The target is an HPr domain-containing protein from Bacillaceae.

Target sequence: MKEIMSANVIILNKFNMKKMLEIYQTAKQFKGSTYLYCRHRAVDAENLPKLVSFLLTLESGSMVKIIAEGEDVSKHLDGIQSICTSDISLMQKSKKHFLNTSETFQI

Starting nanobody, numbered sequentially along the chain: QVQLVESGGGLVQAGGSLRLSCAASGIDNLPVAYAWYRQDPGKQRALVARISSKGSTDYDDSVKGRFTISRDNAKNTVHLQMNSLKPEDTAVYYCNAYVLVYDRNYWGQGTQVTVSS

A model of the two together, with the target as the first chain:
Amino acid sequence: MKEIMSANVIILNKFNMKKMLEIYQTAKQFKGSTYLYCRHRAVDAENLPKLVSFLLTLESGSMVKIIAEGEDVSKHLDGIQSICTSDISLMQKSKKHFLNTSETFQI
Amino acid sequence: QVQLVESGGGLVQAGGSLRLSCAASGIDNLPVAYAWYRQDPGKQRALVARISSKGSTDYDDSVKGRFTISRDNAKNTVHLQMNSLKPEDTAVYYCNAYVLVYDRNYWGQGTQVTVSS
Repeated sequence: MKEIMSANVIILNKFNMKKMLEIYQTAKQFKGSTYLYCRHRAVDAENLPKLVSFLLTLESGSMVKIIAEGEDVSKHLDGIQSICTSDISLMQKSKKHFLNTSETFQI
Repeated sequence: QVQLVESGGGLVQAGGSLRLSCAASGIDNLPVAYAWYRQDPGKQRALVARISSKGSTDYDDSVKGRFTISRDNAKNTVHLQMNSLKPEDTAVYYCNAYVLVYDRNYWGQGTQVTVSS
């Protein structure tokens, strides 16, 4: 079953390269897709050069949306939070969505 | 502003094929998941096929093996190749785009598919 969940976080501290690589590795191992979004820019966390460039340009106080599409999205977002615990605010997760129901349309 | 335009519907004899197309605008460089839904008179829209932002596909059991969803990210289009069509495939087909970063669904106007026996 394909799930979608997003989370908003506020950047408190700059990420070091080790944490950026851990986010990348976590996204590579996830059965699905992971995107980061800030100020009209979206980056695929499985694209290491673009992920690093995206993260390096973040300033303290930036609001970033993390979006997961796949299986066990809530657990996946928890994994990302655990990598960045001291560098971000507590994640505010969205409700989980499923891409397969009449709930996506109302007449 | 996100807009979806379907094309490719029409009348076809049972056993025939149609290819539905959907052109999306206003989504450049954004992650999007697409789907095709069908609607019968007096019923809610039902999922036919979906394709994730990275191209993973899923199908309703009734169309599995006959229909194929595909996407072209350079052109922001999604297609539904409909083979071995049956009269029960007759419906209005809707293109759906879920724009992940907006957390919002967009819908086309629908295209009629009619399969005669």

Every structure and outcome here is a computational prediction, and none has been tested in the lab.

The first trial makes two edits to the nanobody, P31Y in CDR1 and K54L in CDR2. P31 rests against target Y35, while K54 lies along target S33 and forms salt bridges with D44 and E46. The variant is predicted to bind far worse and cannot be placed reliably, so the starting design remains the parent. Crowding at 31 or lost charge pairing at 54 could each be responsible.

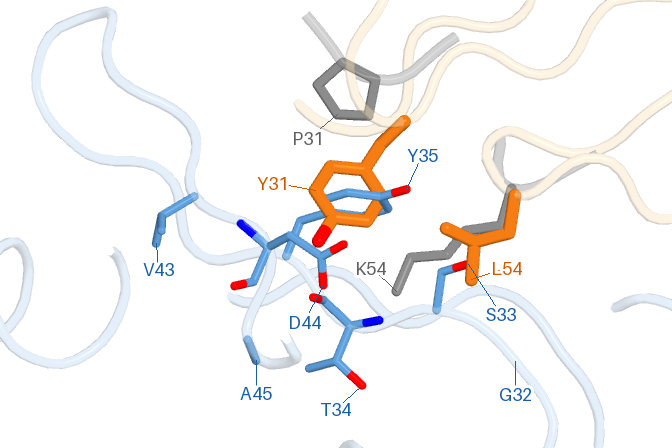
P31Y and K54L are laid onto the parent's pose near target S33, Y35 and D44, with old side chains gray, new ones orange and target residues blue. Only one of the repeated predictions is pictured each time, with dashes for its possible hydrogen bonds; the discussion ignores those that don't recur across predictions.

Trial 2 pairs N29G with S53T. N29 only grazes target A42, whereas S53 hydrogen-bonds to target S33, Y35 and E69. Predicted binding is about the same, and neither edit is kept. Threonine loses the bond to S33 but holds those to Y35 and E69, probably because it still offers a hydroxyl.

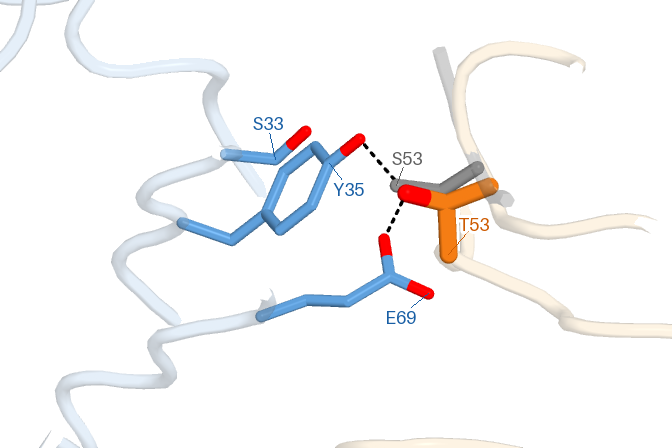
S53T is shown with target S33, Y35 and E69.

Next, K54N alone removes the lysine that pairs with target D44 and E46. Expected affinity hardly changes, and the parent stays. The asparagine merely brushes target G32, S33 and Y35, so the salt bridges seem dispensable, as solvent-exposed ones often are.

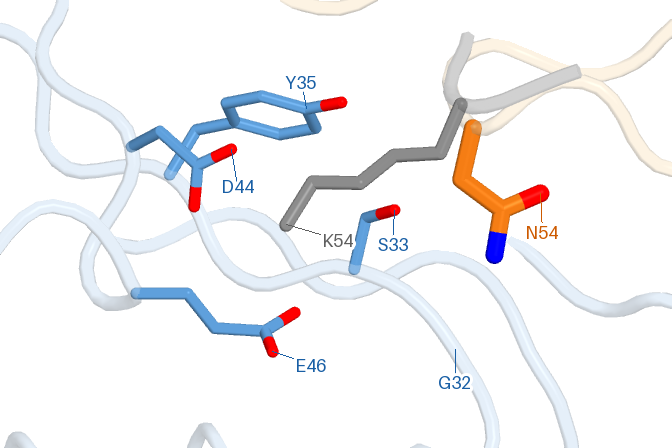
K54N appears beside target G32, S33, Y35, D44 and E46.

Trial 4 makes V101K in CDR3, where valine sits against target Y37 and I67 and its backbone hydrogen-bonds to target K65. By the model, this variant is much less likely to bind. No convincing complex emerges, and a long, charged side chain presumably suits this hydrophobic patch poorly.

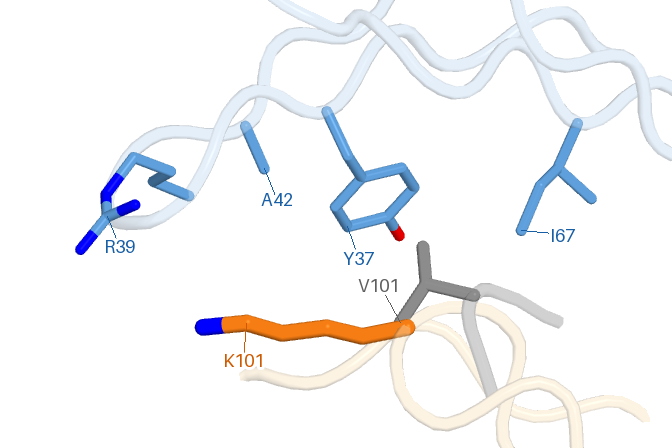
V101K is drawn among target Y37, R39, A42 and I67.

Also in CDR3, trial 5 combines Y98S and L100E. Y98 touches target I4, and L100 lies across target Y35, I67 and E69. The pair is expected to reduce affinity sharply, and the binding geometry becomes uncertain. Serine gives up the ring, and glutamate would bring a negative charge close to E69, so either could be at fault.

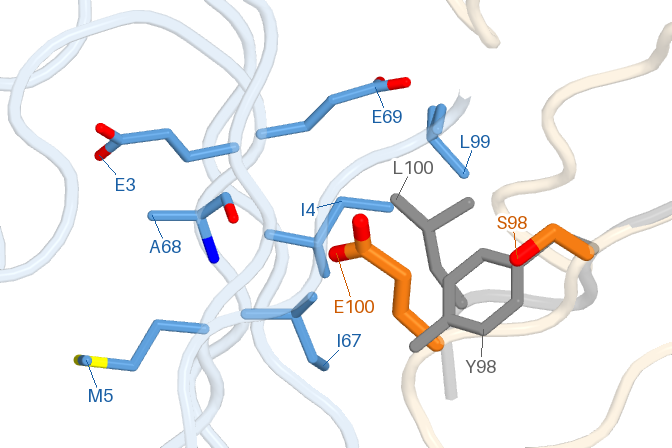
Y98S and L100E are laid onto the parent's pose near target I4, I67, E69 and L99.

In trial 6, R50K accompanies V101K. R50, in CDR2, leans on target L99 and hydrogen-bonds to its backbone, while V101 covers target Y37 and I67. The design is predicted to bind far more weakly, with no dependable placement. V101K did much the same alone, so this says little about R50K.

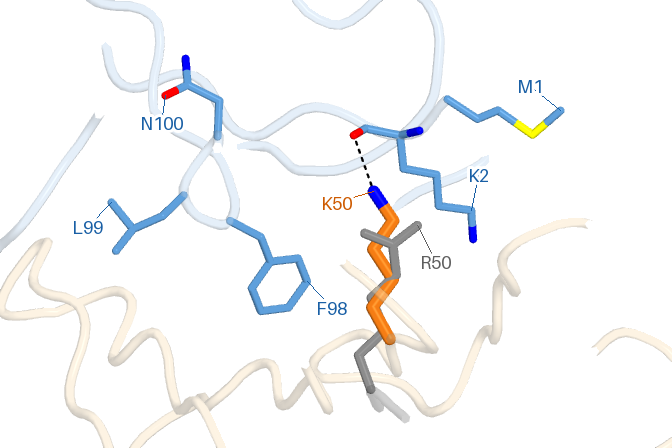
R50K is shown near target K2, L99 and N100.

Trial 7, A33G, takes a methyl group from a CDR1 residue that scarcely reaches target E69. It is predicted to bind worse, and its position on the target is unclear. The contacts don't explain this, though glycine may loosen the loop.

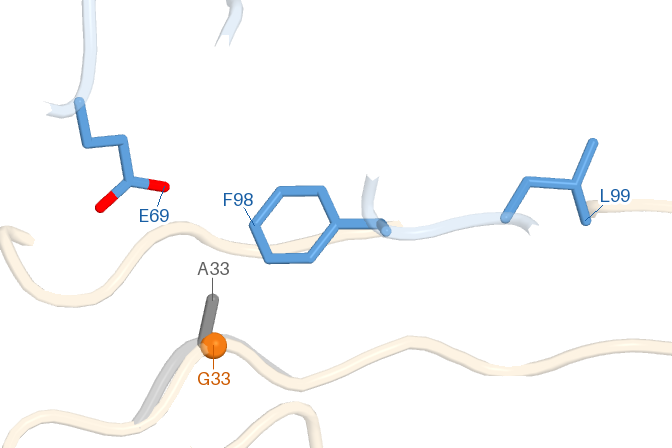
A33G appears with target E69, F98 and L99.

In trial 8, L100V shortens the leucine spanning target Y35, I67 and E69. The model makes binding much less likely and finds no reliable arrangement. Hydrophobicity alone is apparently not enough here, and leucine's reach or shape may matter.

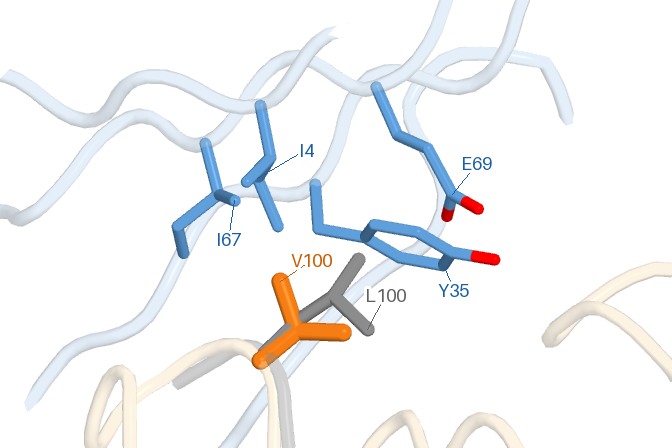
L100V is drawn with target I4, Y35, I67 and E69.

Trial 9, Y98F, removes the hydroxyl from the ring that touches target I4. This is expected to enhance affinity, and the variant becomes the parent. Binder F98 keeps I4 and adds target H97, while binder L100 now reaches I4 too. A ring with no hydroxyl to satisfy may settle more easily into this largely nonpolar spot.

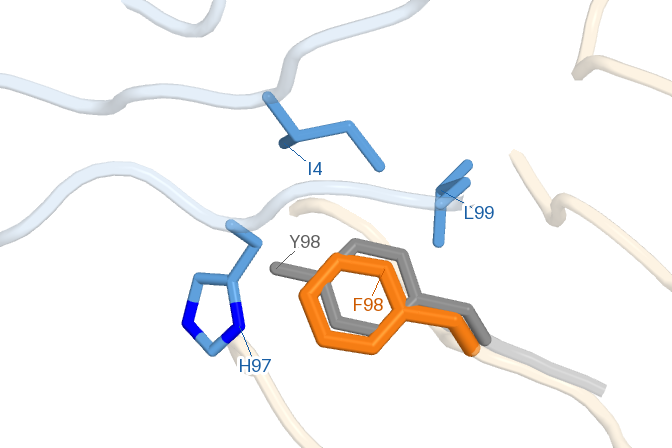
Y98F is shown beside target I4, H97 and L99.

Trial 10 brings in K54R and L100R. K54 pairs with target D44 and E46, and L100 contacts target I4, Y35, I67 and E69. The variant is predicted to bind far worse and gives no trustworthy complex. The edits aren't separated, but K54R conserves charge, so an arginine on the mostly hydrophobic surface under 100 is the likelier problem.

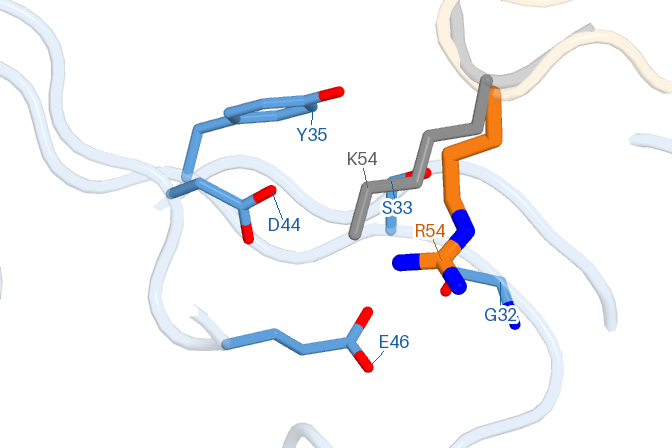
K54R is laid onto the parent's pose near target S33, D44 and E46.

Trial 11 is D103E in CDR3. The aspartate bonds to target H97 in the starting design but has no consistent partner in the current parent. The variant is predicted to bind more tightly, and the edit is carried forward with Y98F. E103 hydrogen-bonds to target S6, S94 and H97 and forms a salt bridge with target K65. The extra methylene probably brings the carboxylate within reach of this polar cluster.

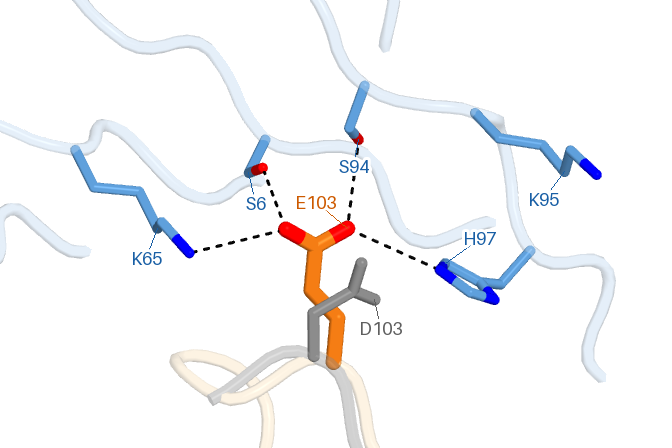
D103E is drawn among target S6, K65, S94 and H97.

In trial 12, D28G alters a CDR1 residue that makes no lasting contact with the target. By the model, binding is about as likely as before, and the parent is retained. Glycine makes no stable contact either, as fits a position outside the interface.

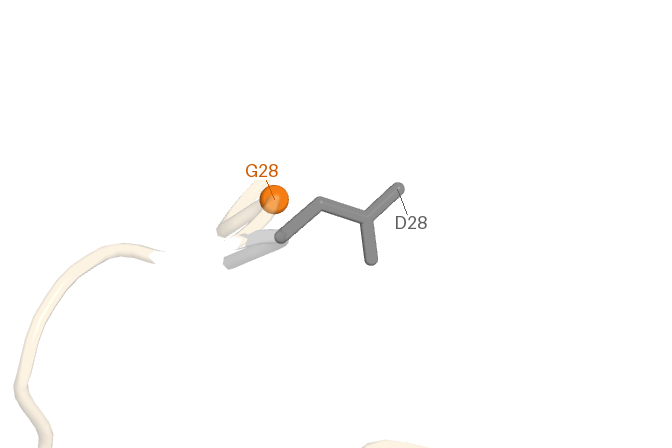
D28G is shown with no target residue near enough to draw.

Trial 13, L100I, moves the branch point of the side chain lying on target I4, Y35, I67 and E69. The edit is expected to reduce affinity greatly. Isoleucine keeps I4 and I67 but loses Y35 and E69, and binder S53 loses its backbone hydrogen bond to E69. A new contact between binder R50 and target N100 doesn't compensate. Like valine, isoleucine branches at the beta carbon, which suggests that the site depends on leucine's shape.

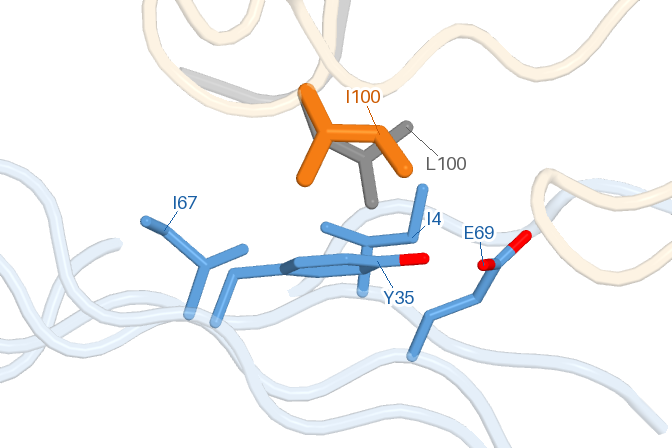
L100I appears with target I4, Y35, I67 and E69.

Trial 14 combines L30Y in CDR1 with N105S in CDR3. L30 just skims target Y37, and binder N105 is only lightly against target F105. The variant is predicted to bind better, and both edits pass into the parent. Y30 lies against target Y37, H40 and A42 and hydrogen-bonds to the H40 backbone, while S105 has no regular partner. Elsewhere, binder L47, S53 and F98 gain contacts with target N100, S33 and L99, respectively. The tyrosine's broad ring and polar tip offer a plausible explanation, though N105S may contribute.

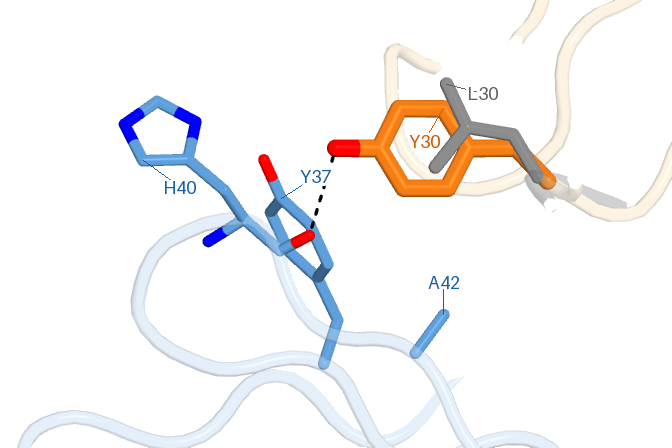
L30Y is shown beside target Y37, H40 and A42.

Trial 15 applies Y30L and S53T, replacing the ring on target Y37, H40 and A42 and the serine bonded to target S33, Y35 and E69. This design is predicted to bind more weakly and is set aside. L30 holds only Y37. T53 preserves the hydrogen bonds, but binder R50 slips off target K2 and binder L100 off E69. Since S53T is tolerated alongside N29G, losing the tyrosine is the more probable cause.

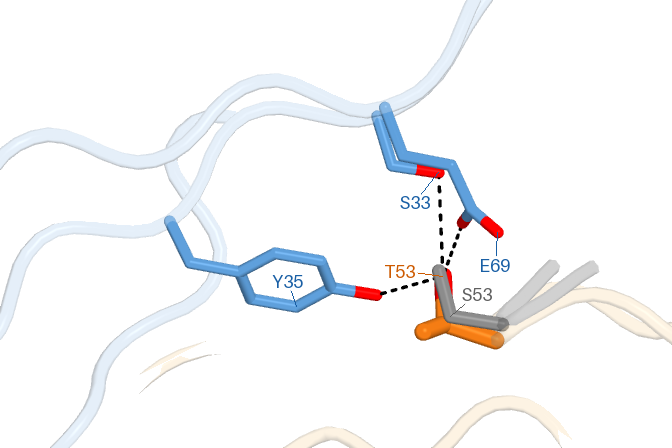
S53T is drawn next to target S33, Y35 and E69.

In trial 16, S52R enlarges a CDR2 residue in glancing contact with target K2 and E69. The variant is less likely to bind, by the model. Arginine presses against both, but neighboring binder S53 loses its bond to target S33 and its backbone bond to E69. The added bulk seems to disturb that polar network.

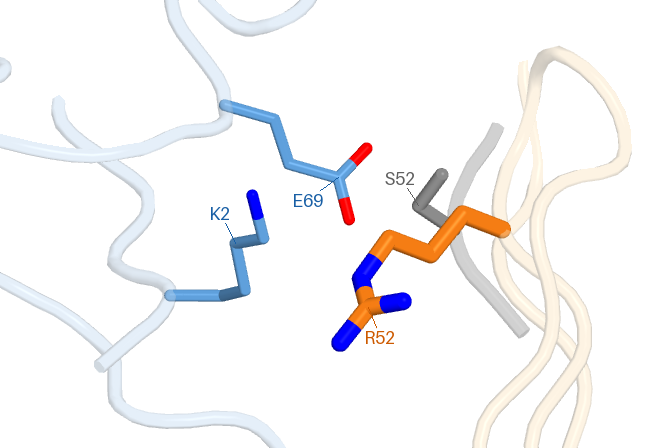
S52R appears with target K2 and E69.

Trial 17 makes S56D in CDR2, where the serine hydrogen-bonds to target K2. Predicted affinity is essentially unchanged, and the parent stands. Despite its complementary charge, the aspartate forms no persistent contact, so the serine's bond probably contributes little.

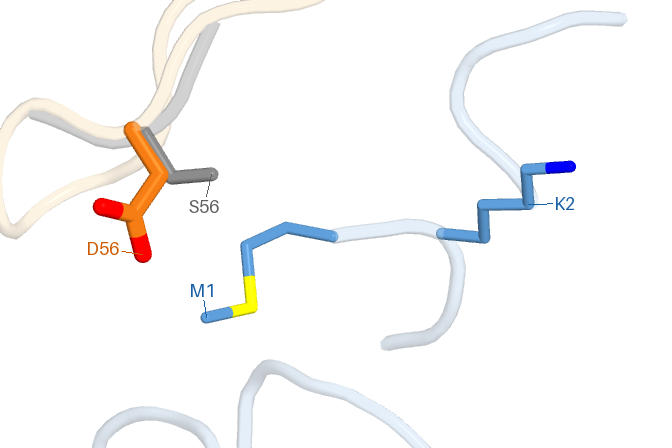
S56D is shown near target M1 and K2.

The best design is therefore the one from trial 14, carrying L30Y, Y98F, D103E and N105S. It is predicted to bind far better than the starting nanobody, and its interface is modelled with confidence.

Final sequence: QVQLVESGGGLVQAGGSLRLSCAASGIDNYPVAYAWYRQDPGKQRALVARISSKGSTDYDDSVKGRFTISRDNAKNTVHLQMNSLKPEDTAVYYCNAFVLVYERSYWGQGTQVTVSS

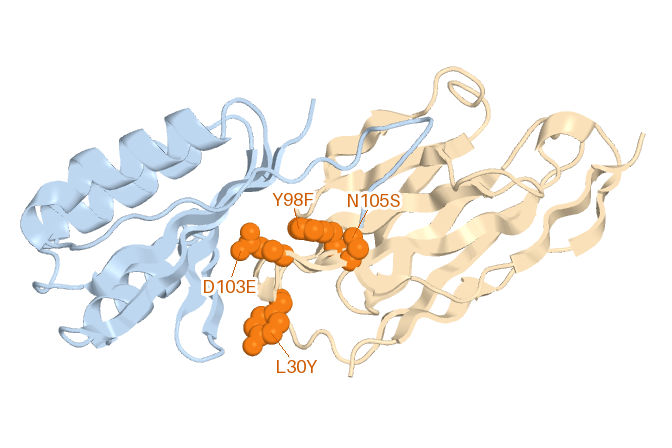
The whole final complex has the target in pale blue, the binder in pale orange and the side chains that differ from the start as orange spheres.

Against this target, the predictions favor a closely fitted, hydrophobic CDR3 over the target's strand residues I4, Y35, Y37 and I67. That means phenylalanine at binder position 98, valine at 101 and, above all, leucine at 100. Around this core they favor a glutamate at 103, long enough to reach target S6, K65, S94 and H97, and a small hydroxyl residue at 53 facing target Y35 and E69. A tyrosine at 30 probably helps by extending the interface to target H40 and A42.

The predictions argue against charge at binder positions 100 and 101, beta-branching at 100, arginine at 52 and glycine at 33. Binder P31 and R50 are sensibly left alone, although neither is tested in isolation. There is more freedom at 28, 29, 54 and 56, where even a salt bridge or hydrogen bond can be given up with little predicted cost.